The target is an anti-sigma factor antagonist from Streptomycetaceae.

Target sequence: MGRGGDDSARPVEVAVRRSGGAMVLAVRGELDLDSFEPLRAALSEAVRQDASLVVVDMSQVTFCDSSTMNVLLRADADLGPGRLRIAAPSPFVARLFGLVGLQMVLPLRDTVEEALAGSEDLA

Starting minibinder: SPRMEFILDTFDLFKRRLKELKEKGASKEEIEDVQKKMRKFHEYEKLYFNGKISWEEFERKVDKLK

Computed backbone of the complex, before any changes:
Amino acid sequence: MGRGGDDSARPVEVAVRRSGGAMVLAVRGELDLDSFEPLRAALSEAVRQDASLVVVDMSQVTFCDSSTMNVLLRADADLGPGRLRIAAPSPFVARLFGLVGLQMVLPLRDTVEEALAGSEDLA
Amino acid sequence: SPRMEFILDTFDLFKRRLKELKEKGASKEEIEDVQKKMRKFHEYEKLYFNGKISWEEFERKVDKLK
């Protein structure tokens, strides 16, 4: 019989907005194997719409793992070069990406504004 | 990077194993075994990312799962 509180089951939310020709996906929560689906779905939709630039705003993300990295890299491959960027990772998440070298594949920017500012190079 | 490749290849390995088992109609026991290993892999990832174990310990634990 299940009894205790489950404080590891916090929902992940993804808010989608447009900024010019770009899509901004603002993610909130702890991303792991059990919670990454909202991000996967939002990225899948961005790919289906053939978005010219997708910015994943990670400013409210407290943790992620290989399930999230896989989803991000798959979306990057499906969109094509230079059309997926990561914005505003927390110091912890940025260190995590550095530990595995994700920044070598996906552009990281300190802010959403900075992630959007480089889009003219893709035109 | 070798570390990113190890982590992503491991995730892809378990994901592919699970997909193949489901497609061929494998037993629930076989599917649950792979799911359990996948959960352990992510538990070890959490330990490594939170600084609770070293990369060497993480790699060794994950290799035993494969």

All structures and changes in binding described here are computed predictions, not measurements.

## Round 1: M4E+K15H+F41Y

In binder helix 1, Met4 rests on target Val100 and Leu102, while Lys15 hydrogen-bonds to target Asn70 near the like-charged Arg74. In helix 2, Phe41 touches target Ser66.

The way I see it, this trio is a large loss for predicted binding. No reliable complex emerges. A charge placed against two hydrophobic residues is a plausible cause, though the three effects cannot be separated. The starting design remains the current lead.

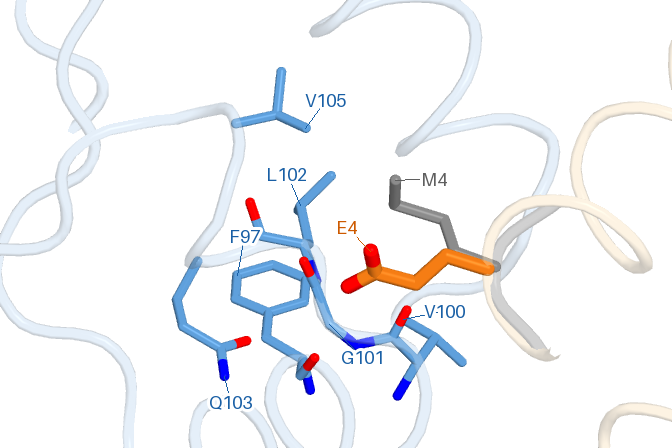
M4E overlaid on the earlier pose, with the old side chain gray, the new one orange, and target residues including Val100 and Leu102 blue. Only one of the repeated predictions is pictured each time, with dashes for its possible hydrogen bonds; some don't hold up in repeat predictions, and the text doesn't count them.

## Round 2: F41H

Binder Phe41, which lies against target Ser66, becomes histidine.

Basically, F41H pushes predicted binding downward, and the mutation is dropped. The binder's placement becomes uncertain. Perhaps the smaller, more polar ring gives less support to the packing around target Ser66.

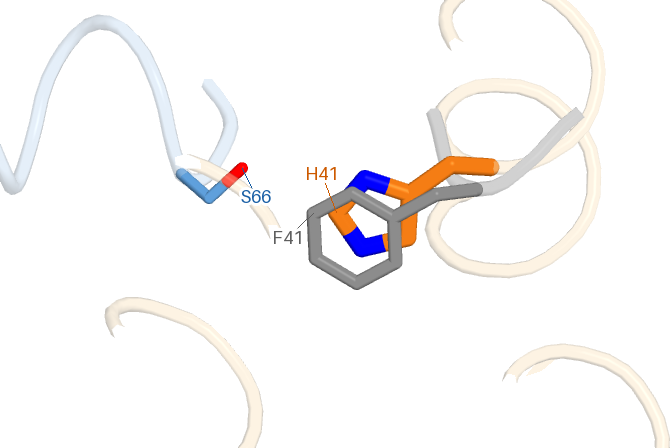
F41H beside target Ser66.

## Round 3: K46R

Lys46, in binder helix 2, leans on target Phe63 and is replaced by arginine.

Here's the takeaway for K46R: predicted binding improves. Arg46 keeps that contact and adds a salt bridge to target Glu30, probably because its broad guanidinium group reaches the carboxylate more easily. Binder Phe49 also picks up target Val100. This variant becomes the current lead.

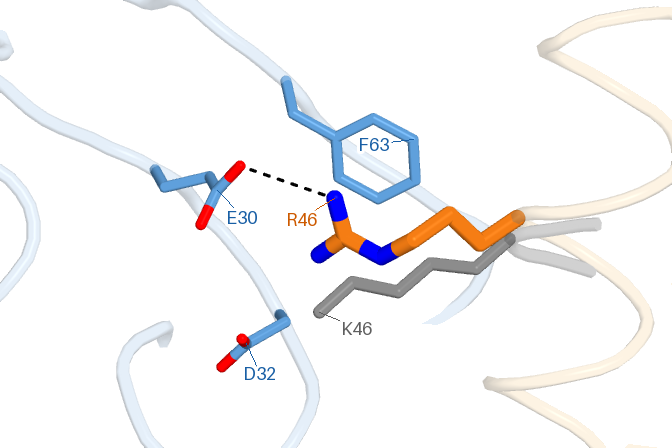
K46R with target Glu30, Asp32 and Phe63.

## Round 4: M4L

Binder Met4, seated on target Val100 and Leu102, becomes leucine.

Relative to the current lead, M4L strengthens the modelled association and is kept. Leu4 retains both contacts and adds a backbone-to-backbone hydrogen bond with target Val100. Binder Ile7 gains contact with target Val100, and binder Phe41 with target Ser66. The less flexible leucine may settle the start of helix 1 onto this hydrophobic patch.

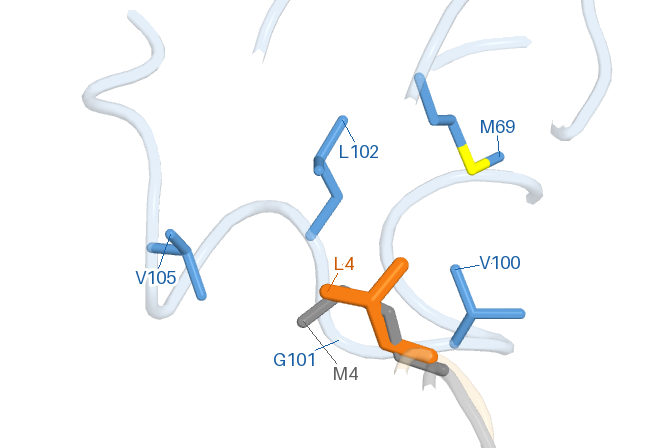
M4L among target Met69, Val100, Leu102 and Val105.

## Round 5: R3I+F49V

Binder Arg3, in helix 1, only grazes target Leu99 and Val100. Phe49, in helix 2, nestles among target Phe63, Asp65, Met69, Leu96 and Val100.

With R3I+F49V in place, the binder is predicted to bind far more loosely. Ile3 touches target Val100, but Val49 keeps only Leu96 of its old partners and shifts to target Phe92, Arg95 and Leu99. The salt bridge from binder Arg46 also breaks. Valine seems too small to fill the ring's space, although R3I may contribute. Neither is kept.

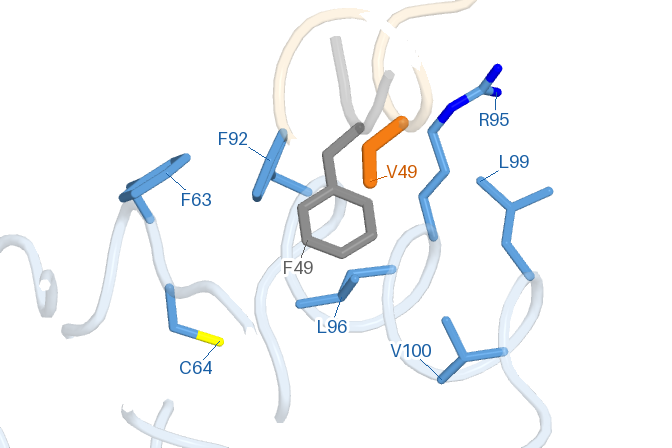
F49V with target residues including Phe63, Phe92, Leu96 and Leu99.

## Round 6: F11I+R39K

Phe11, in binder helix 1, covers target Ser67 and Asn70. Arg39, in helix 2, forms a salt bridge with target Asp34.

As I see it, F11I+R39K is a loss for predicted binding, so the current lead stands. Lys39 preserves the salt bridge, while Ile11 trades target Ser67 for Ser66. Binder Ile7, Leu8 and Asp12 lose their respective links to target Ser66, Met69 and Asn70, suggesting that helix 1 sits less well in this variant.

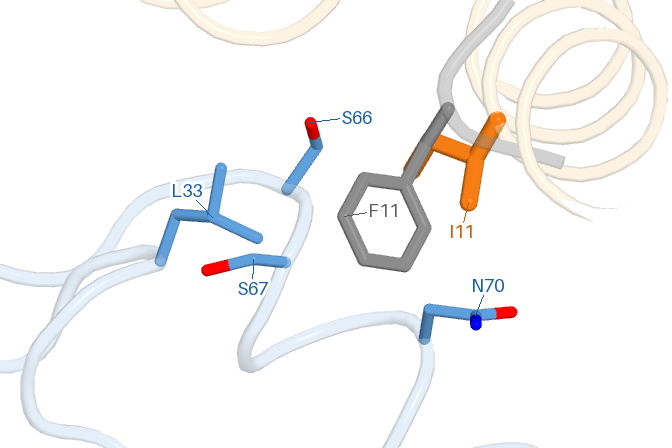
F11I near target Leu33, Ser66, Ser67 and Asn70.

## Round 7: L4R+F41Y

Binder Leu4 lies on target Val100 and Leu102, with a backbone hydrogen bond to the former. Binder Phe41 meets target Ser66.

Basically, L4R+F41Y pushes computed binding sharply downward and is discarded. Arg4 hydrogen-bonds to the target backbone at Val100 and Gly101 but leaves Leu102, and Tyr41 hardly reaches target Ser66. Binder Leu8 and Tyr48 lose packing too. The new polar bonds apparently cannot repay the lost packing, though either mutation could be responsible.

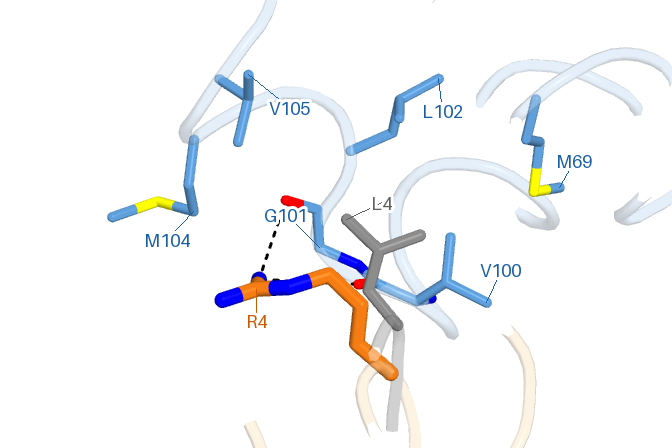
L4R with target residues including Val100, Gly101 and Leu102.

## Round 8: R39Y+F49L

Binder Arg39 pairs with target Asp34, and binder Phe49 contacts target Phe63, Asp65, Met69, Leu96 and Val100.

The takeaway for R39Y+F49L: predicted binding deteriorates greatly. Tyr39 lies against target Leu33 and Asp34, replacing the salt bridge with a hydrogen bond. Leu49 no longer reaches target Met69 or Val100. Both the missing charge pair and the emptier hydrophobic site could matter. The current lead is unchanged.

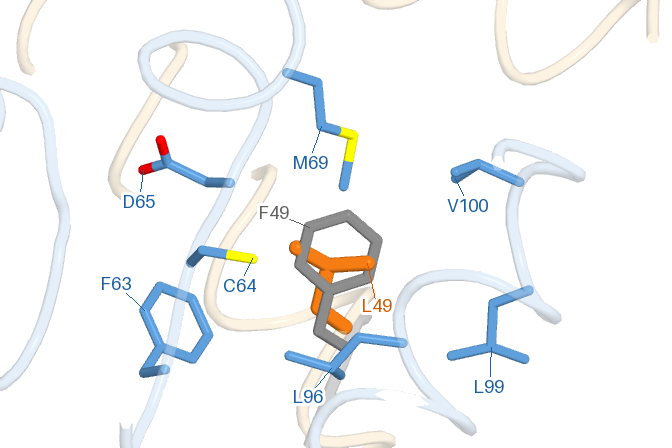
F49L amid target residues including Phe63, Met69, Leu96 and Val100.

## Round 9: F11Y+E32Q+F49Y

Two binder rings gain a hydroxyl: Phe11, over target Ser67 and Asn70, and Phe49, in the site around target Phe63 and Leu96. Binder Glu32, in helix 2, has no lasting target contact and becomes glutamine.

Relative to the current lead, the trio strengthens the predicted association, and all three are carried forward. Tyr11 adds target Ser66, while Tyr49 keeps every former partner except target Met69. Binder Leu8 loses target Asn70. Tyrosine preserves aromatic bulk, but no new hydrogen bond appears, and the contacts do not clearly explain the gain.

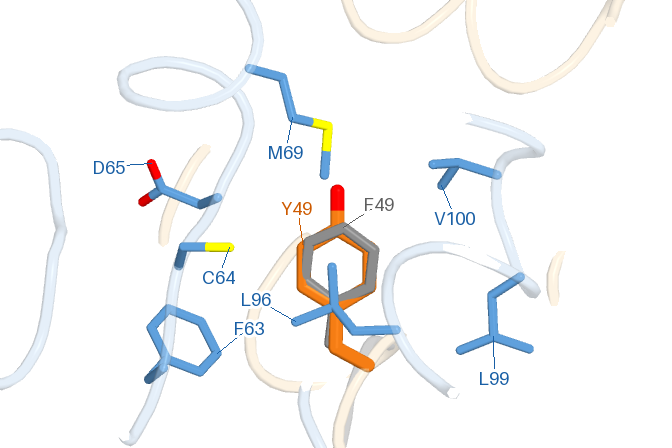
F49Y with target residues including Phe63, Asp65, Leu96 and Val100.

## Round 10: E20D

Glu20, in binder helix 1, makes no consistent contact with the target and is shortened to aspartate.

With E20D in place, the binder is expected to bind about as before. Asp20 also stays off the interface, which likely explains the result, although binder Leu8 regains target Asn70. The current lead keeps Glu20.

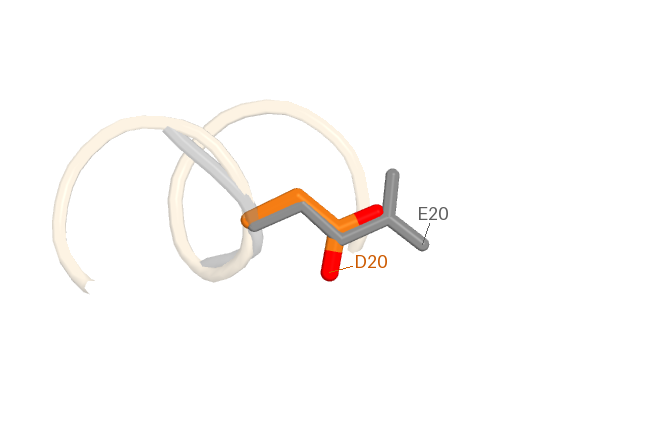
E20D, with no target residue close enough to draw.

## Round 11: H42L+Y48F

In binder helix 2, His42 touches target Leu33 and hydrogen-bonds to target Asp65, while Tyr48 rests on target Leu99.

The way I see it, H42L+Y48F is a gain for predicted binding, and it becomes the current lead. Both new residues keep their leucine partners, though the hydrogen bond goes. Binder Arg3 now bonds to the backbone of target Leu99 and touches Val100, and binder Leu4 reaches target Val105. Less polar side chains plausibly suit the two target leucines, but neither mutation can be credited alone.

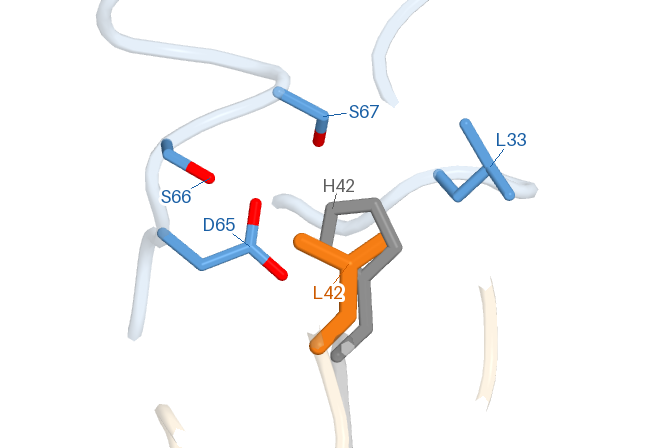
H42L beside target Leu33, Asp65, Ser66 and Ser67.

## Round 12: L42Q+E45K+F48L

Binder Leu42 and Phe48 touch target Leu33 and Leu99, respectively. Between them, Glu45 sits against target Asp65 and Ser66, hydrogen-bonding to the serine's backbone and side chain.

Basically, this combination pushes predicted binding far downward and is set aside. No dependable binding mode is found. Lysine cannot accept hydrogen bonds as glutamate does, which is a likely cause, and the other two mutations may weaken hydrophobic packing.

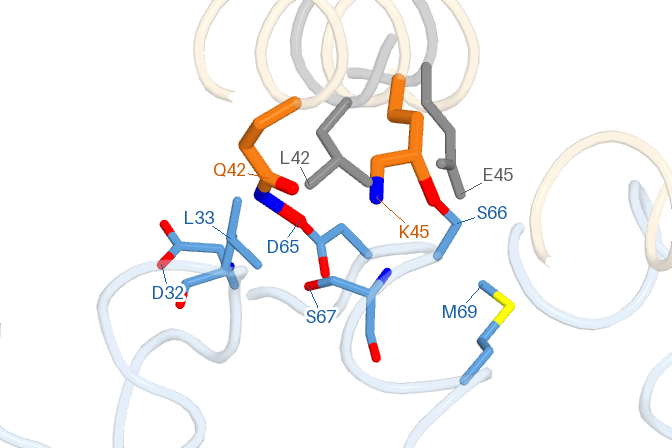
E45K and L42Q with target residues including Leu33, Asp65 and Ser66.

## Round 13: E45N

Binder Glu45, the hydrogen-bond partner of target Ser66, changes alone to asparagine.

Here's the takeaway for E45N: computed binding deteriorates severely, so Glu45 stays. The binder can no longer be placed with confidence. Asparagine can accept hydrogen bonds but is shorter and neutral, suggesting that the site needs glutamate's reach, its charge, or both.

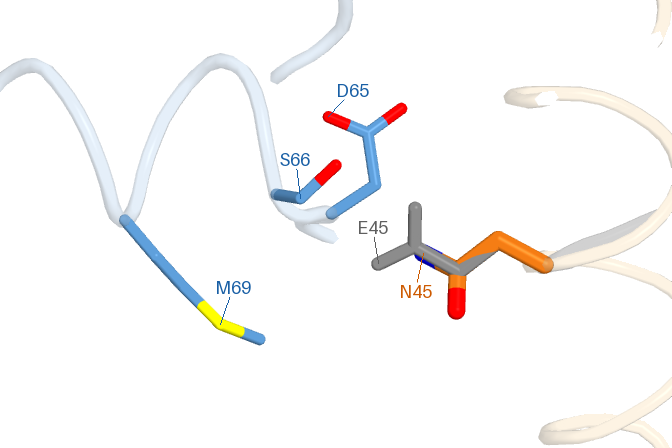
E45N overlaid on the earlier pose, near target Asp65, Ser66 and Met69.

## Round 14: N50S

Asn50, in binder helix 2, just brushes target Phe92 and becomes serine.

Relative to the current lead, N50S leaves the modelled association essentially unaltered and is not retained. Ser50 has no persistent target contact. The original glancing touch probably contributes little.

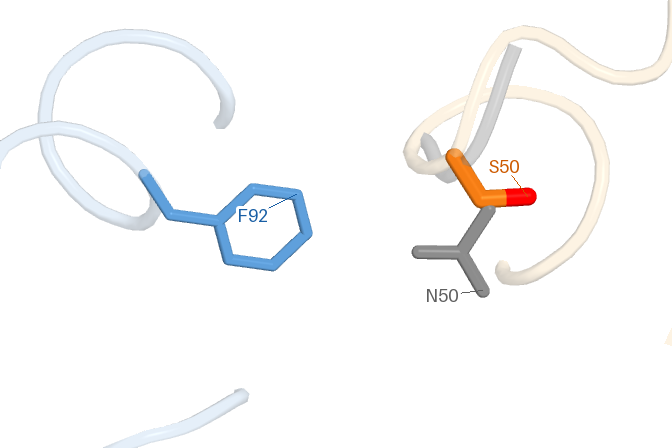
N50S near target Phe92.

## Round 15: L4V+L8F+Y49M

Binder Leu4 contacts target Val100, Leu102 and Val105, and its helix neighbor Leu8 meets target Met69 and Leu73. Binder Tyr49 spans target Phe63, Asp65, Leu96 and Val100.

Once these mutations are made, the binder is predicted to hold the target much more loosely. Val4 keeps only target Val100, Phe8 only target Leu73, and Met49 only target Leu96. Binder Ser1 and Arg3 lose their hydrogen bonds to the target backbone. All three replacements are hydrophobic, so shape appears to matter as well as oiliness. None is kept.

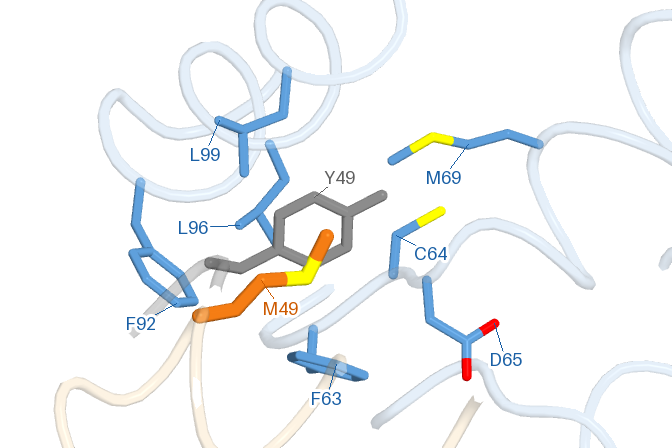
Y49M with target residues including Phe63, Asp65 and Leu96.

## Round 16: S1I+R3I+I7Q

At the binder's N-terminus, Ser1 and Arg3 hydrogen-bond to the target backbone at Val100 and Leu99, respectively. Binder Ile7 lies against target Ser66, Met69 and Val100.

To my eye, S1I+R3I+I7Q is a loss for predicted binding, and the current lead stands. Ile1 touches target Gly101 and Met104, and Ile3 target Val100, but both hydrogen bonds vanish. Gln7 only skims the surface, and binder Leu4 loses target Val105. The pattern of polar and nonpolar side chains seems a poorer match for this patch.

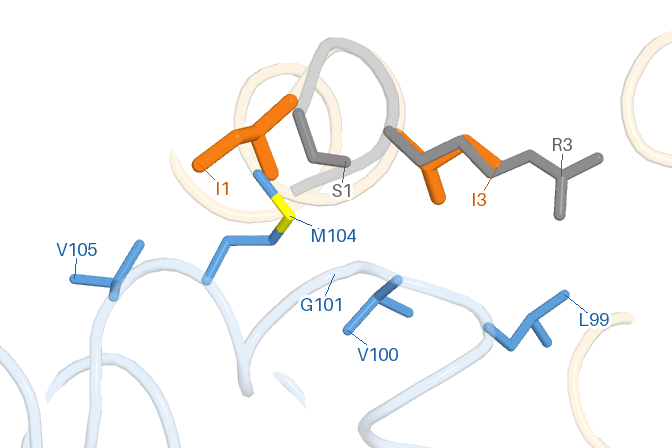
S1I and R3I near target Leu99, Val100, Gly101 and Met104.

## Round 17: E45G+R46F

Binder Glu45 hydrogen-bonds to target Ser66, while binder Arg46 pairs with target Glu30 and leans on Phe63.

Basically, E45G+R46F pushes expected binding steeply downward and is rejected. No trustworthy arrangement results. Neither replacement can make the old side-chain hydrogen bonds or salt bridge, and flexible glycine may also destabilize helix 2.

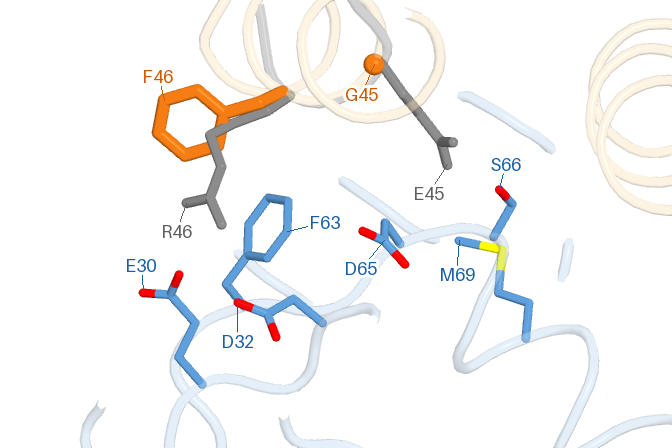
E45G and R46F overlaid on the earlier pose, with target residues including Glu30, Phe63 and Ser66.

## Round 18: Y11H+D12Y+R46V

Binder Tyr11 covers target Leu33, Ser67 and Asn70, and binder Asp12 hydrogen-bonds to that asparagine. Binder Arg46 engages target Glu30 and Phe63.

The takeaway for this trio: predicted binding deteriorates heavily, leaving the current lead in place. The complex is too uncertain to show new contacts. Valine cannot form the salt bridge, and a smaller ring beside a bulky newcomer may disrupt the fit around target Asn70.

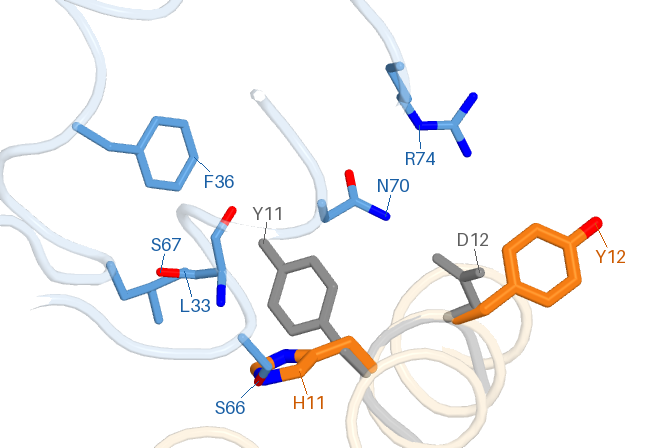
Y11H and D12Y overlaid on the earlier pose, near target Leu33, Ser67, Asn70 and Arg74.

## Round 19: E45R+Y49F

Binder Glu45, bonded to target Ser66, becomes arginine. Binder Tyr49, against target Phe63, Asp65, Leu96 and Val100, returns to phenylalanine.

Relative to the current lead, E45R+Y49F greatly weakens the predicted association and is not adopted. No convincing docked structure appears. Earlier leads accommodate Phe49, whereas every variant lacking Glu45 fares badly, so the charge reversal is the likelier cause.

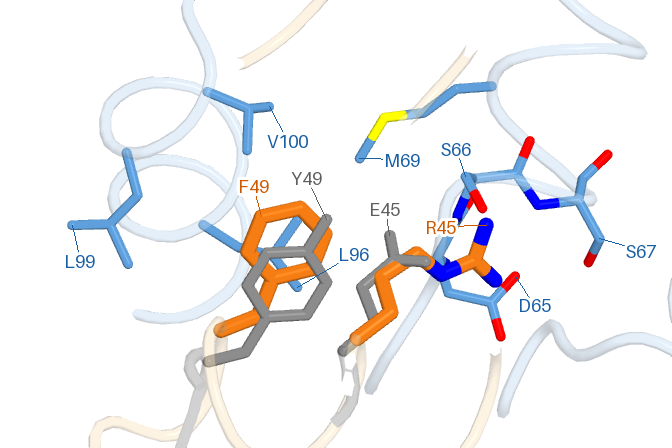
Y49F and E45R overlaid on the earlier pose, with target residues including Asp65, Ser66, Leu96 and Val100.

## The final design

The best design is the lead from round 11, carrying M4L+F11Y+E32Q+H42L+K46R+Y48F+F49Y. It is predicted to bind far better than the starting design, and its interface is modelled with confidence.

Final sequence: SPRLEFILDTYDLFKRRLKELKEKGASKEEIQDVQKKMRKFLEYERLFYNGKISWEEFERKVDKLK

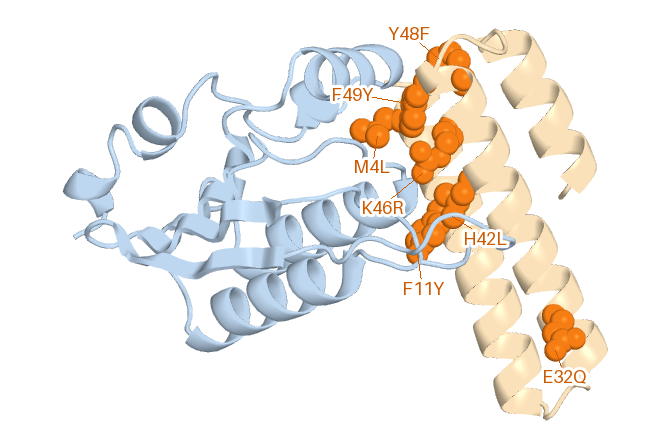
The final complex, with the target pale blue, the binder pale orange, and side chains that differ from the start as orange spheres.

## What this target wants

On binder helix 2, the predictions most clearly favor Glu45, whose carboxylate holds target Ser66 despite the nearby acidic Asp65. They prefer arginine to lysine at binder position 46, reaching target Glu30, and an aromatic ring at 49, between target Phe63, Leu96 and Val100. The best design also sets hydrophobic Leu42 and Phe48 against target Leu33 and Leu99, and keeps Arg39 paired with target Asp34. Binder Phe41 fares better than histidine, although it is not a steady contact in the final complex.

On helix 1, the predictions favor Leu4 against target Val100, Leu102 and Val105, supported by binder Ile7 and Leu8 over target Met69. They also lean toward phenylalanine or tyrosine at binder position 11, and toward keeping the hydrogen bonds of Ser1, Arg3 and Delivery-neutral Asp12, although these preferences rest on combined mutations.

The predictions argue against replacing binder Glu45 and, less directly, against a charge at position 4 or a nonaromatic side chain at 49. The conservative mutations at peripheral binder positions 20 and 50 offer no predicted benefit.